# Substitutions in a minibinder against a ChlI/MoxR AAA lid domain

The site on this bacterial ChlI/MoxR AAA lid domain-containing protein poses a problem of mixed chemistry. Its largely helical surface sets leucine, isoleucine and methionine beside arginine, glutamine and histidine, so a binder must cover nonpolar patches without stranding polar groups. All structures and binding outcomes here were estimated computationally, and none has been measured.

Target sequence: MFNIKVDYPSEEEEFEIVDTTTSREAATPVNVLSADDIVNIQRLIRRVPVSEHVLKYAVKLVRTSRDENLDDIGGYLSWGAGPRAGQYLILGSKARAIMMGRTTCDIEDVRAVAYPVLRHRLVTNFRAEADGVTADDLIGRLLEKVEP

Starting minibinder: GDFEELERIYKKIDKKVKKKDYKEALKLLIKYILKAHRAYKRSSSKKKKKILIEWMAAALANYGGDENILNQ

Structure prediction before any mutation:
């Protein structure tokens, strides 16, 4: 039985985009962002550590999305997630960790970003359209099938 | 609604990246993040706030992982 409660910092912690490490002003309001601010945020994301366990989980999700023998997933796809999708899952997990005030990412971060990361990287086929099966439906099946 | 607008911007970013228009893609990414953050701050829904964080994280990952954008 999966624990569906949030295992991360308390819900009372406020999300805030960090702009204190930018090359501009440290006190720049979040409602004003430059290209340099985005680049610096992305460089910070890359420095978040990730365990081998989390890396393997992200790879397993991507490989399973390409498994044509899984009729309830691959049978609805023209294309599974491409080779870079694992990288994007990990970068998204690191970004989520930073946004929530953490210094490491975990399995739950991968699961949380799987939908917005993979939604645009899976290509559904006409069978999926005929059966009313969306990319999000397939991502849900993927997350149920792949053990952390 | 907020998510429909964010989805429209996301698709424009993807189109610009495919055309290698990285300067415009980066401007659209900034717009996306600002709109998502504004929606986050004004929302009283914990569920909506969590989803907005996920969408912002994915956008930074998907278009921040492109080395051409990072080298601009």
């Amino acid at each position: 039985m999966f624990n569906i409660k949030v295992d991360y910092p308390s819900e009372e912690e406020e999300f805030e985009i960090v702009d204190t490490t930018t090359s501009r002003e440290a006190a720049t309001p979040v409602n004003v962002l430059s290209a340099d601010d985005i680049v610096n945020i992305q460089r910070l994301i890359r420095r978040v550590p990730v365990s081998e366990h989390v890396l393997k989980y992200a790879v397993k999700l991507v490989r399973t999305s390409r498994d044509e023998n899984l009729d309830d997933i691959g049978g609805y796809l023209s294309w599974g997630a491409g080779p870079r999708a694992g990288q994007y899952l990990i970068l998204g997990s690191k970004a989520r960790a930073i946004m929530m005030g953490r210094t490491t990412c975990d399995i739950e971060d991968v699961r949380a970003v799987a939908y917005p990361v993979l939604r645009h990287r899976l290509v559904t086929n006409f069978r999926a359209e005929a059966d009313g099966v969306t990319a999000d439906d397939l991502i849900g099946r993927l997350l149920e099938k792949v053990e952390p | 609604g907020d998510f429909e607008e964010l989805e429209r911007i996301y698709k424009k970013i993807d189109k610009k990246v495919k055309k290698k228009d990285y300067k415009e893609a980066l401007k659209l990414l900034i717009k996306y993040i600002l709109k998502a953050h504004r929606a986050y701050k004004r929302s009283s829904s914990k569920k909506k706030k969590k989803i907005l964080i996920e969408w912002m994280a994915a956008a930074l990952a998907n278009y921040g992982g492109d080395e051409n954008i990072l080298n601009q």

In the 72-residue starting binder, helix 1 met target H120, while helix 2 lay against target F15, L33, A35 and I38. Helix 3 ran across target L91, A95, R96, M99 and P116, and helix 4 touched target Q42. Each step was made on the best design so far and compared with it.

## Step 1: E to N at position 54

With E to N at position 54, computed binding went up. In helix 3, the glutamate had packed against target A112. Asparagine kept that contact and added a hydrogen bond to target R96, suggesting that the shorter amide fitted this spot better. Binder I53 also reached target M100, and N54 was carried forward.

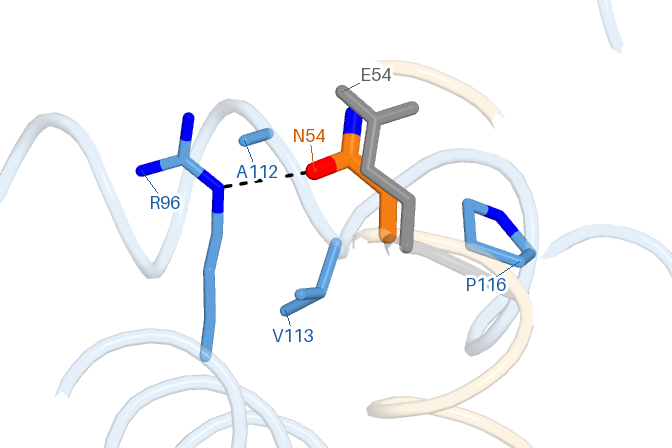
E to N at position 54 near target R96 and A112, with the old side chain gray, the new one orange and target residues blue. The close-ups each come from a single predicted structure, whose polar contacts are dashed; the text counts only contacts that most of the models share.

## Step 2: Y to L at position 10, A to R at position 58

Combining Y to L at position 10 with A to R at position 58 made the modelled interaction much weaker. Binder Y10 had rested on target H120, and A58 on target P116 and V117. The variant had no reliable docked arrangement. Losing the aromatic ring or crowding a nonpolar patch with arginine could each be responsible.

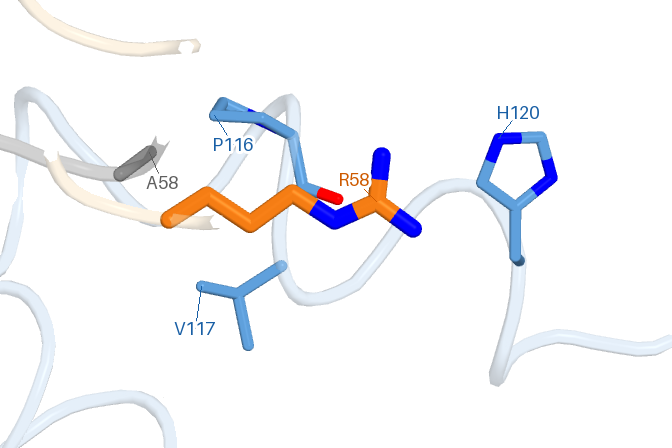
A to R at position 58, with target P116, V117 and H120.

## Step 3: A to T at position 57

A to T at position 57 was predicted to be strongly deleterious. The helix 3 alanine had nestled against target A95 and R96, whereas the threonine variant could not be placed with confidence. The helices may approach too closely here for a branched side chain.

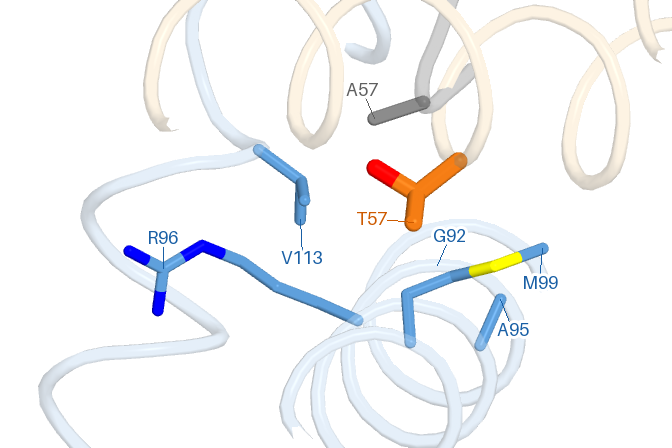
A to T at position 57, with target A95, R96 and M99.

## Step 4: I to F at position 53

The design with I to F at position 53 underperformed badly in silico. Phenylalanine kept isoleucine's contacts with target M99 and M100 and added R96. However, the binder shifted, and helix 2 lost contacts with target V30, L33 and S34. The ring probably fitted only at the expense of packing elsewhere.

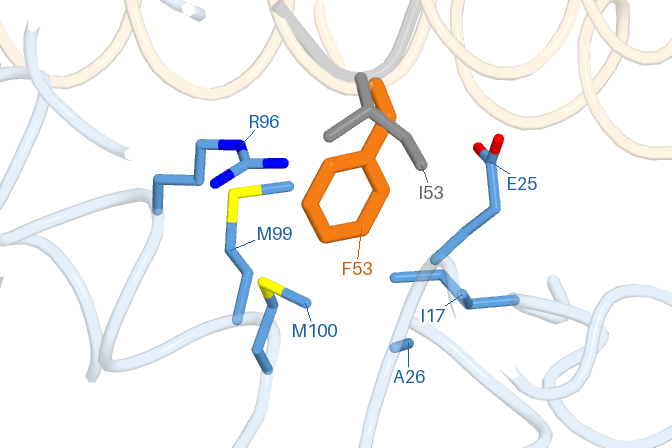
I to F at position 53, with target R96, M99 and M100.

## Step 5: N to Q at position 54

Computed binding fell sharply with N to Q at position 54. Asparagine had hydrogen-bonded to target R96 while touching A112; glutamine left the complex without a dependable model. Both carry an amide, so the extra methylene may have misplaced that group.

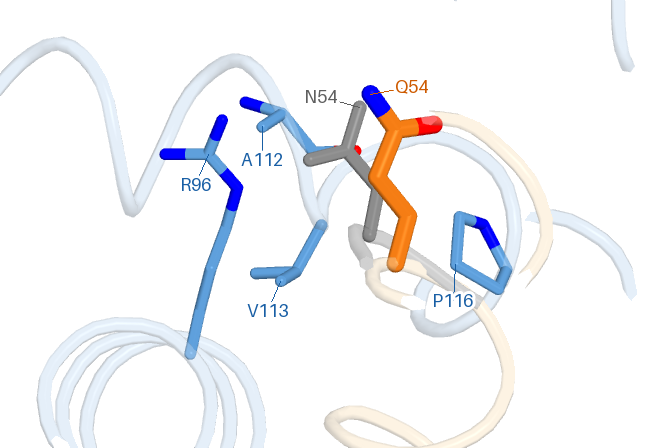
N to Q at position 54, with target R96 and A112.

## Step 6: N to S at position 62, G to S at position 65

Together, N to S at position 62 and G to S at position 65 made the modelled interaction much stronger. Binder N62 had hydrogen-bonded to target R121, and the G65 backbone to target R46. In their place, S62 only grazed target Y88 and R121, and S65 brushed target Q42, Y88 and L91.

Binder A61 gained packing against target Y88, hinting at a better seat for helix 3, although the contacts hardly explain so large a gain. Neither substitution could be credited alone, and both were carried forward.

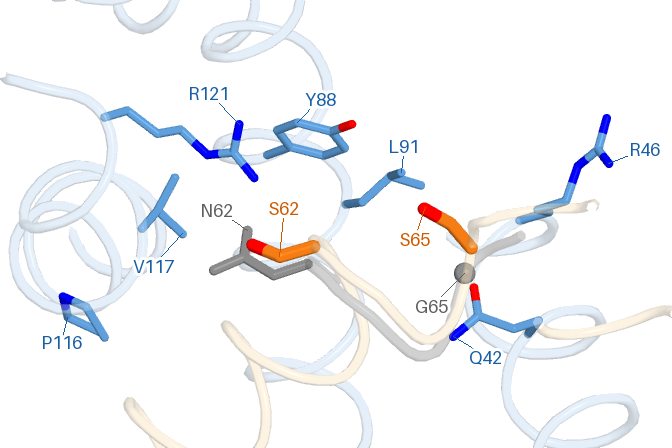
N to S at position 62 and G to S at position 65, with target R46, Y88 and R121.

## Step 7: A to M at position 57, A to F at position 58

Pairing A to M at position 57 with A to F at position 58 sent computed binding far down. The alanines had sat against target A95, R96, P116 and V117, and no credible complex emerged without them. Crowding seemed likely, though either replacement could have caused it.

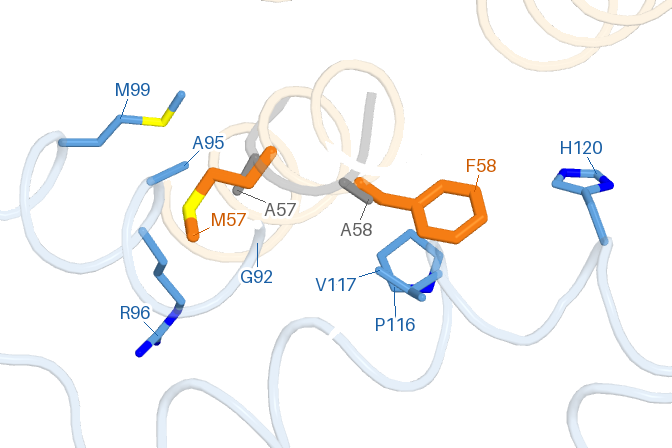
A to M at position 57 and A to F at position 58, with target A95, R96, P116 and V117.

## Step 8: N to W at position 54

N to W at position 54 was predicted to be highly deleterious. Asparagine by now hydrogen-bonded to both target R96 and the A112 backbone. With tryptophan, the binder's placement became uncertain, plausibly because a bulky indole could not reproduce that compact polar arrangement.

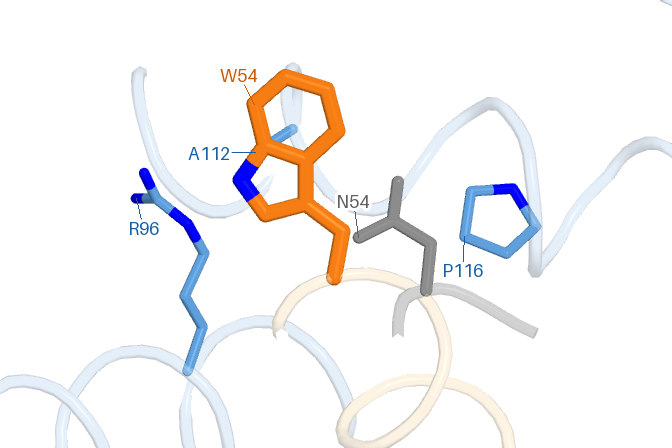
N to W at position 54, with target R96, A112 and P116.

## Step 9: K to I at position 31

K to I at position 31 weakened the modelled interaction. Neither side chain at this helix 2 position touched the target consistently. Yet the binder moved, losing its A61 contact with target Y88 and its G64 backbone hydrogen bond to target Q42. The effect was presumably indirect.

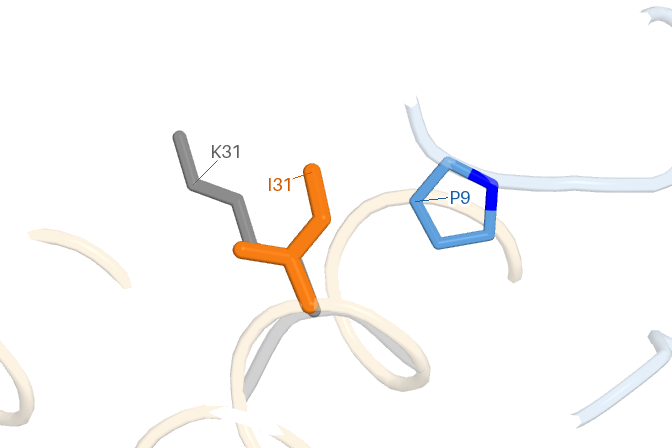
K to I at position 31, with target P9.

## Step 10: K to R at position 41

K to R at position 41 was predicted to be neutral. The helix 2 lysine had no persistent partner, and arginine only skimmed target E14 and F15, apparently too lightly to matter. K41 stayed.

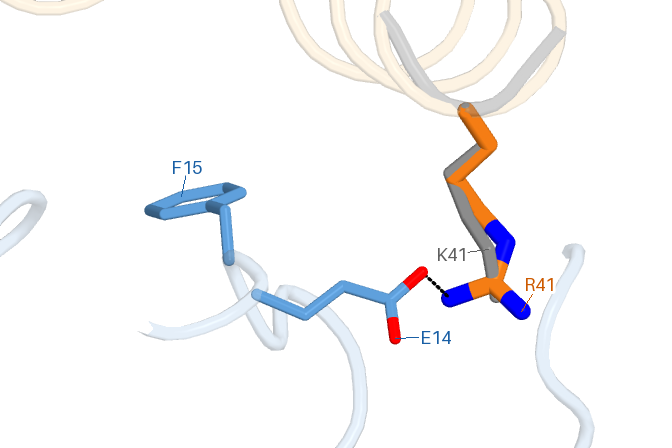
K to R at position 41, with target E14 and F15.

## Step 11: S to V at position 62

The variant with S to V at position 62 outperformed the best design so far in silico. Where serine had only brushed target Y88 and R121, valine packed against Y88. Its methyl groups likely made a better partner for the aromatic ring, and V62 was carried forward.

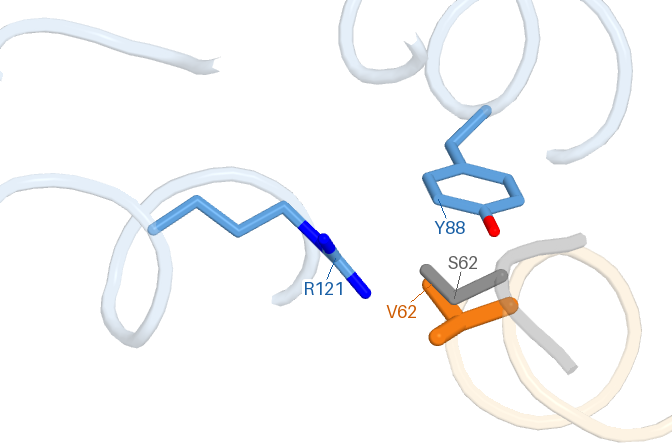
S to V at position 62, with target Y88 and R121.

## Step 12: L to H at position 70

Computed binding went down with L to H at position 70. The helix 4 leucine had covered target I38 and V39, but the more polar histidine found no lasting contact. Binder A58, L60 and V62 also lost packing. A new salt bridge from binder D14 to target R121 apparently could not compensate, and binder K18 came near that same positive charge.

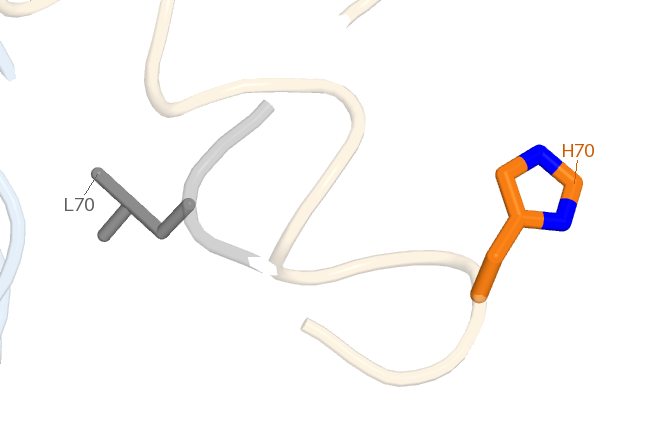
L to H at position 70, with no target residue close enough to draw.

## Step 13: I to F at position 53

On this later background, I to F at position 53 underperformed by a wide margin in silico. The ring added target F15 and R96 to isoleucine's partners, M99 and M100. Meanwhile, binder A58, L60 and A61 lost target V117, M99 and Y88, respectively. As in step 4, local bulk seemed to cost contacts farther away.

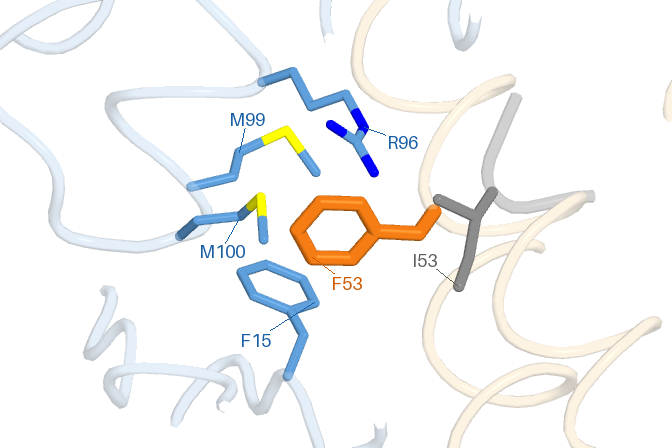
I to F at position 53, with target F15, R96, M99 and M100.

## Step 14: K to L at position 11

K to L at position 11 left computed binding essentially unchanged. Leucine packed against target H120, which the helix 1 lysine had only grazed. That added contact evidently counted for little, and K11 remained.

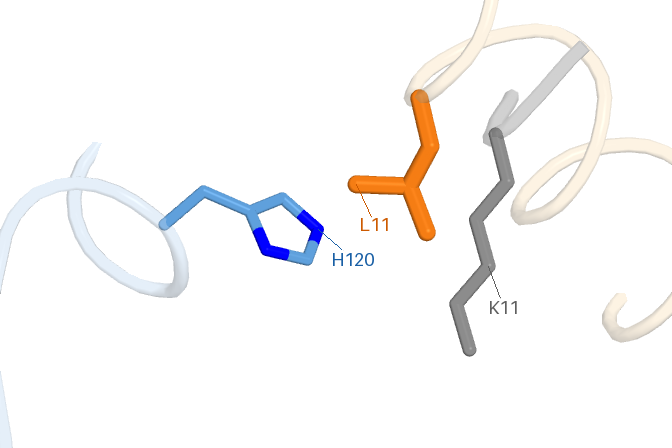
K to L at position 11, with target H120.

## Step 15: R to K at position 38

After R to K at position 38, the modelled interaction was about as strong as before. This helix 2 swap preserved the charge, and neither residue engaged the target steadily. Binder R38 was retained.

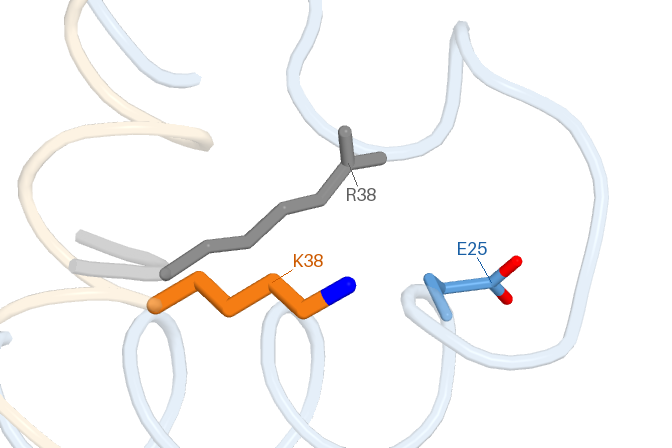
R to K at position 38, with target E25.

## Step 16: A to V at position 61

A to V at position 61 was predicted to be deleterious. Alanine had touched target Y88 and L91; valine kept L91 but traded Y88 for G92. Its branched side chain may have held helix 3 away from the tyrosine.

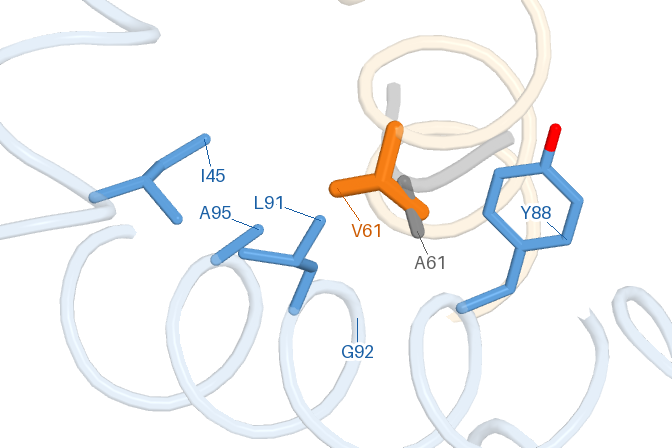
A to V at position 61, with target Y88, L91 and G92.

## Step 17: E to K at position 7, A to S at position 61

With E to K at position 7 and A to S at position 61, computed binding dropped steeply. Lysine lost glutamate's hydrogen bond to target H120. Serine kept alanine's packing and hydrogen-bonded to the backbone of target Y88 and G92. The binder also shifted, with its I30 and I33 leaving target L33 and its I53 leaving target M99. The two substitutions' effects could not be separated.

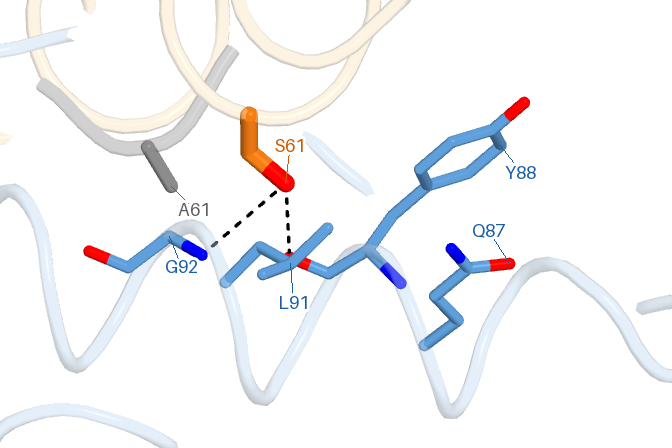
A to S at position 61, with target Y88, L91 and G92.

## The resulting design

The best design overall came from step 11 and carried E to N at position 54, N to V at position 62 and G to S at position 65. Its interface was confidently modelled, and it far outperformed the start in silico.

Final minibinder: GDFEELERIYKKIDKKVKKKDYKEALKLLIKYILKAHRAYKRSSSKKKKKILINWMAAALAVYGSDENILNQ

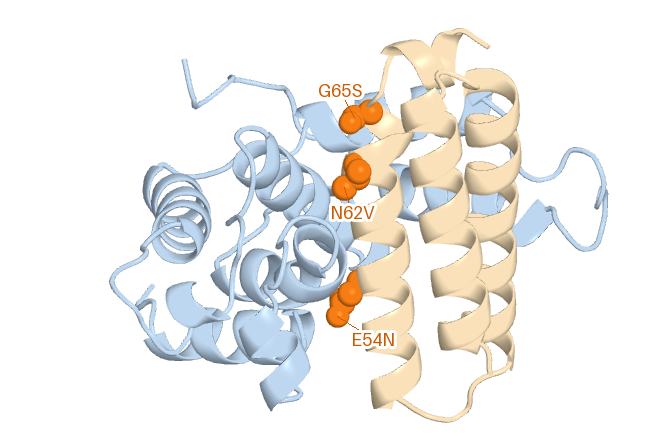
The whole final complex, with the target pale blue, the binder pale orange and side chains differing from the start as orange spheres.

## What this target wants from a binder

The predictions favored a close-fitting helix 3. That meant asparagine at binder position 54 for target R96 and A112, valine at 62 against target Y88, and isoleucine at 53 on target M99 and M100. Alanine was preferred at 57 and 61, and probably at 58, which was changed only in pairs. Serine at 65 was likewise supported only as part of a pair.

Around this core, the models favored leucine at binder position 70 over target I38 and V39. They also kept nonpolar helix 2 residues against target L33, A35 and I38, and binder E7 and Y10 on target H120, although none of these was tested alone. The predictions argued against extra bulk at binder positions 53, 54, 57 and 61, histidine at 70 and isoleucine at 31, and against gaining a local contact at the cost of packing across the wider interface.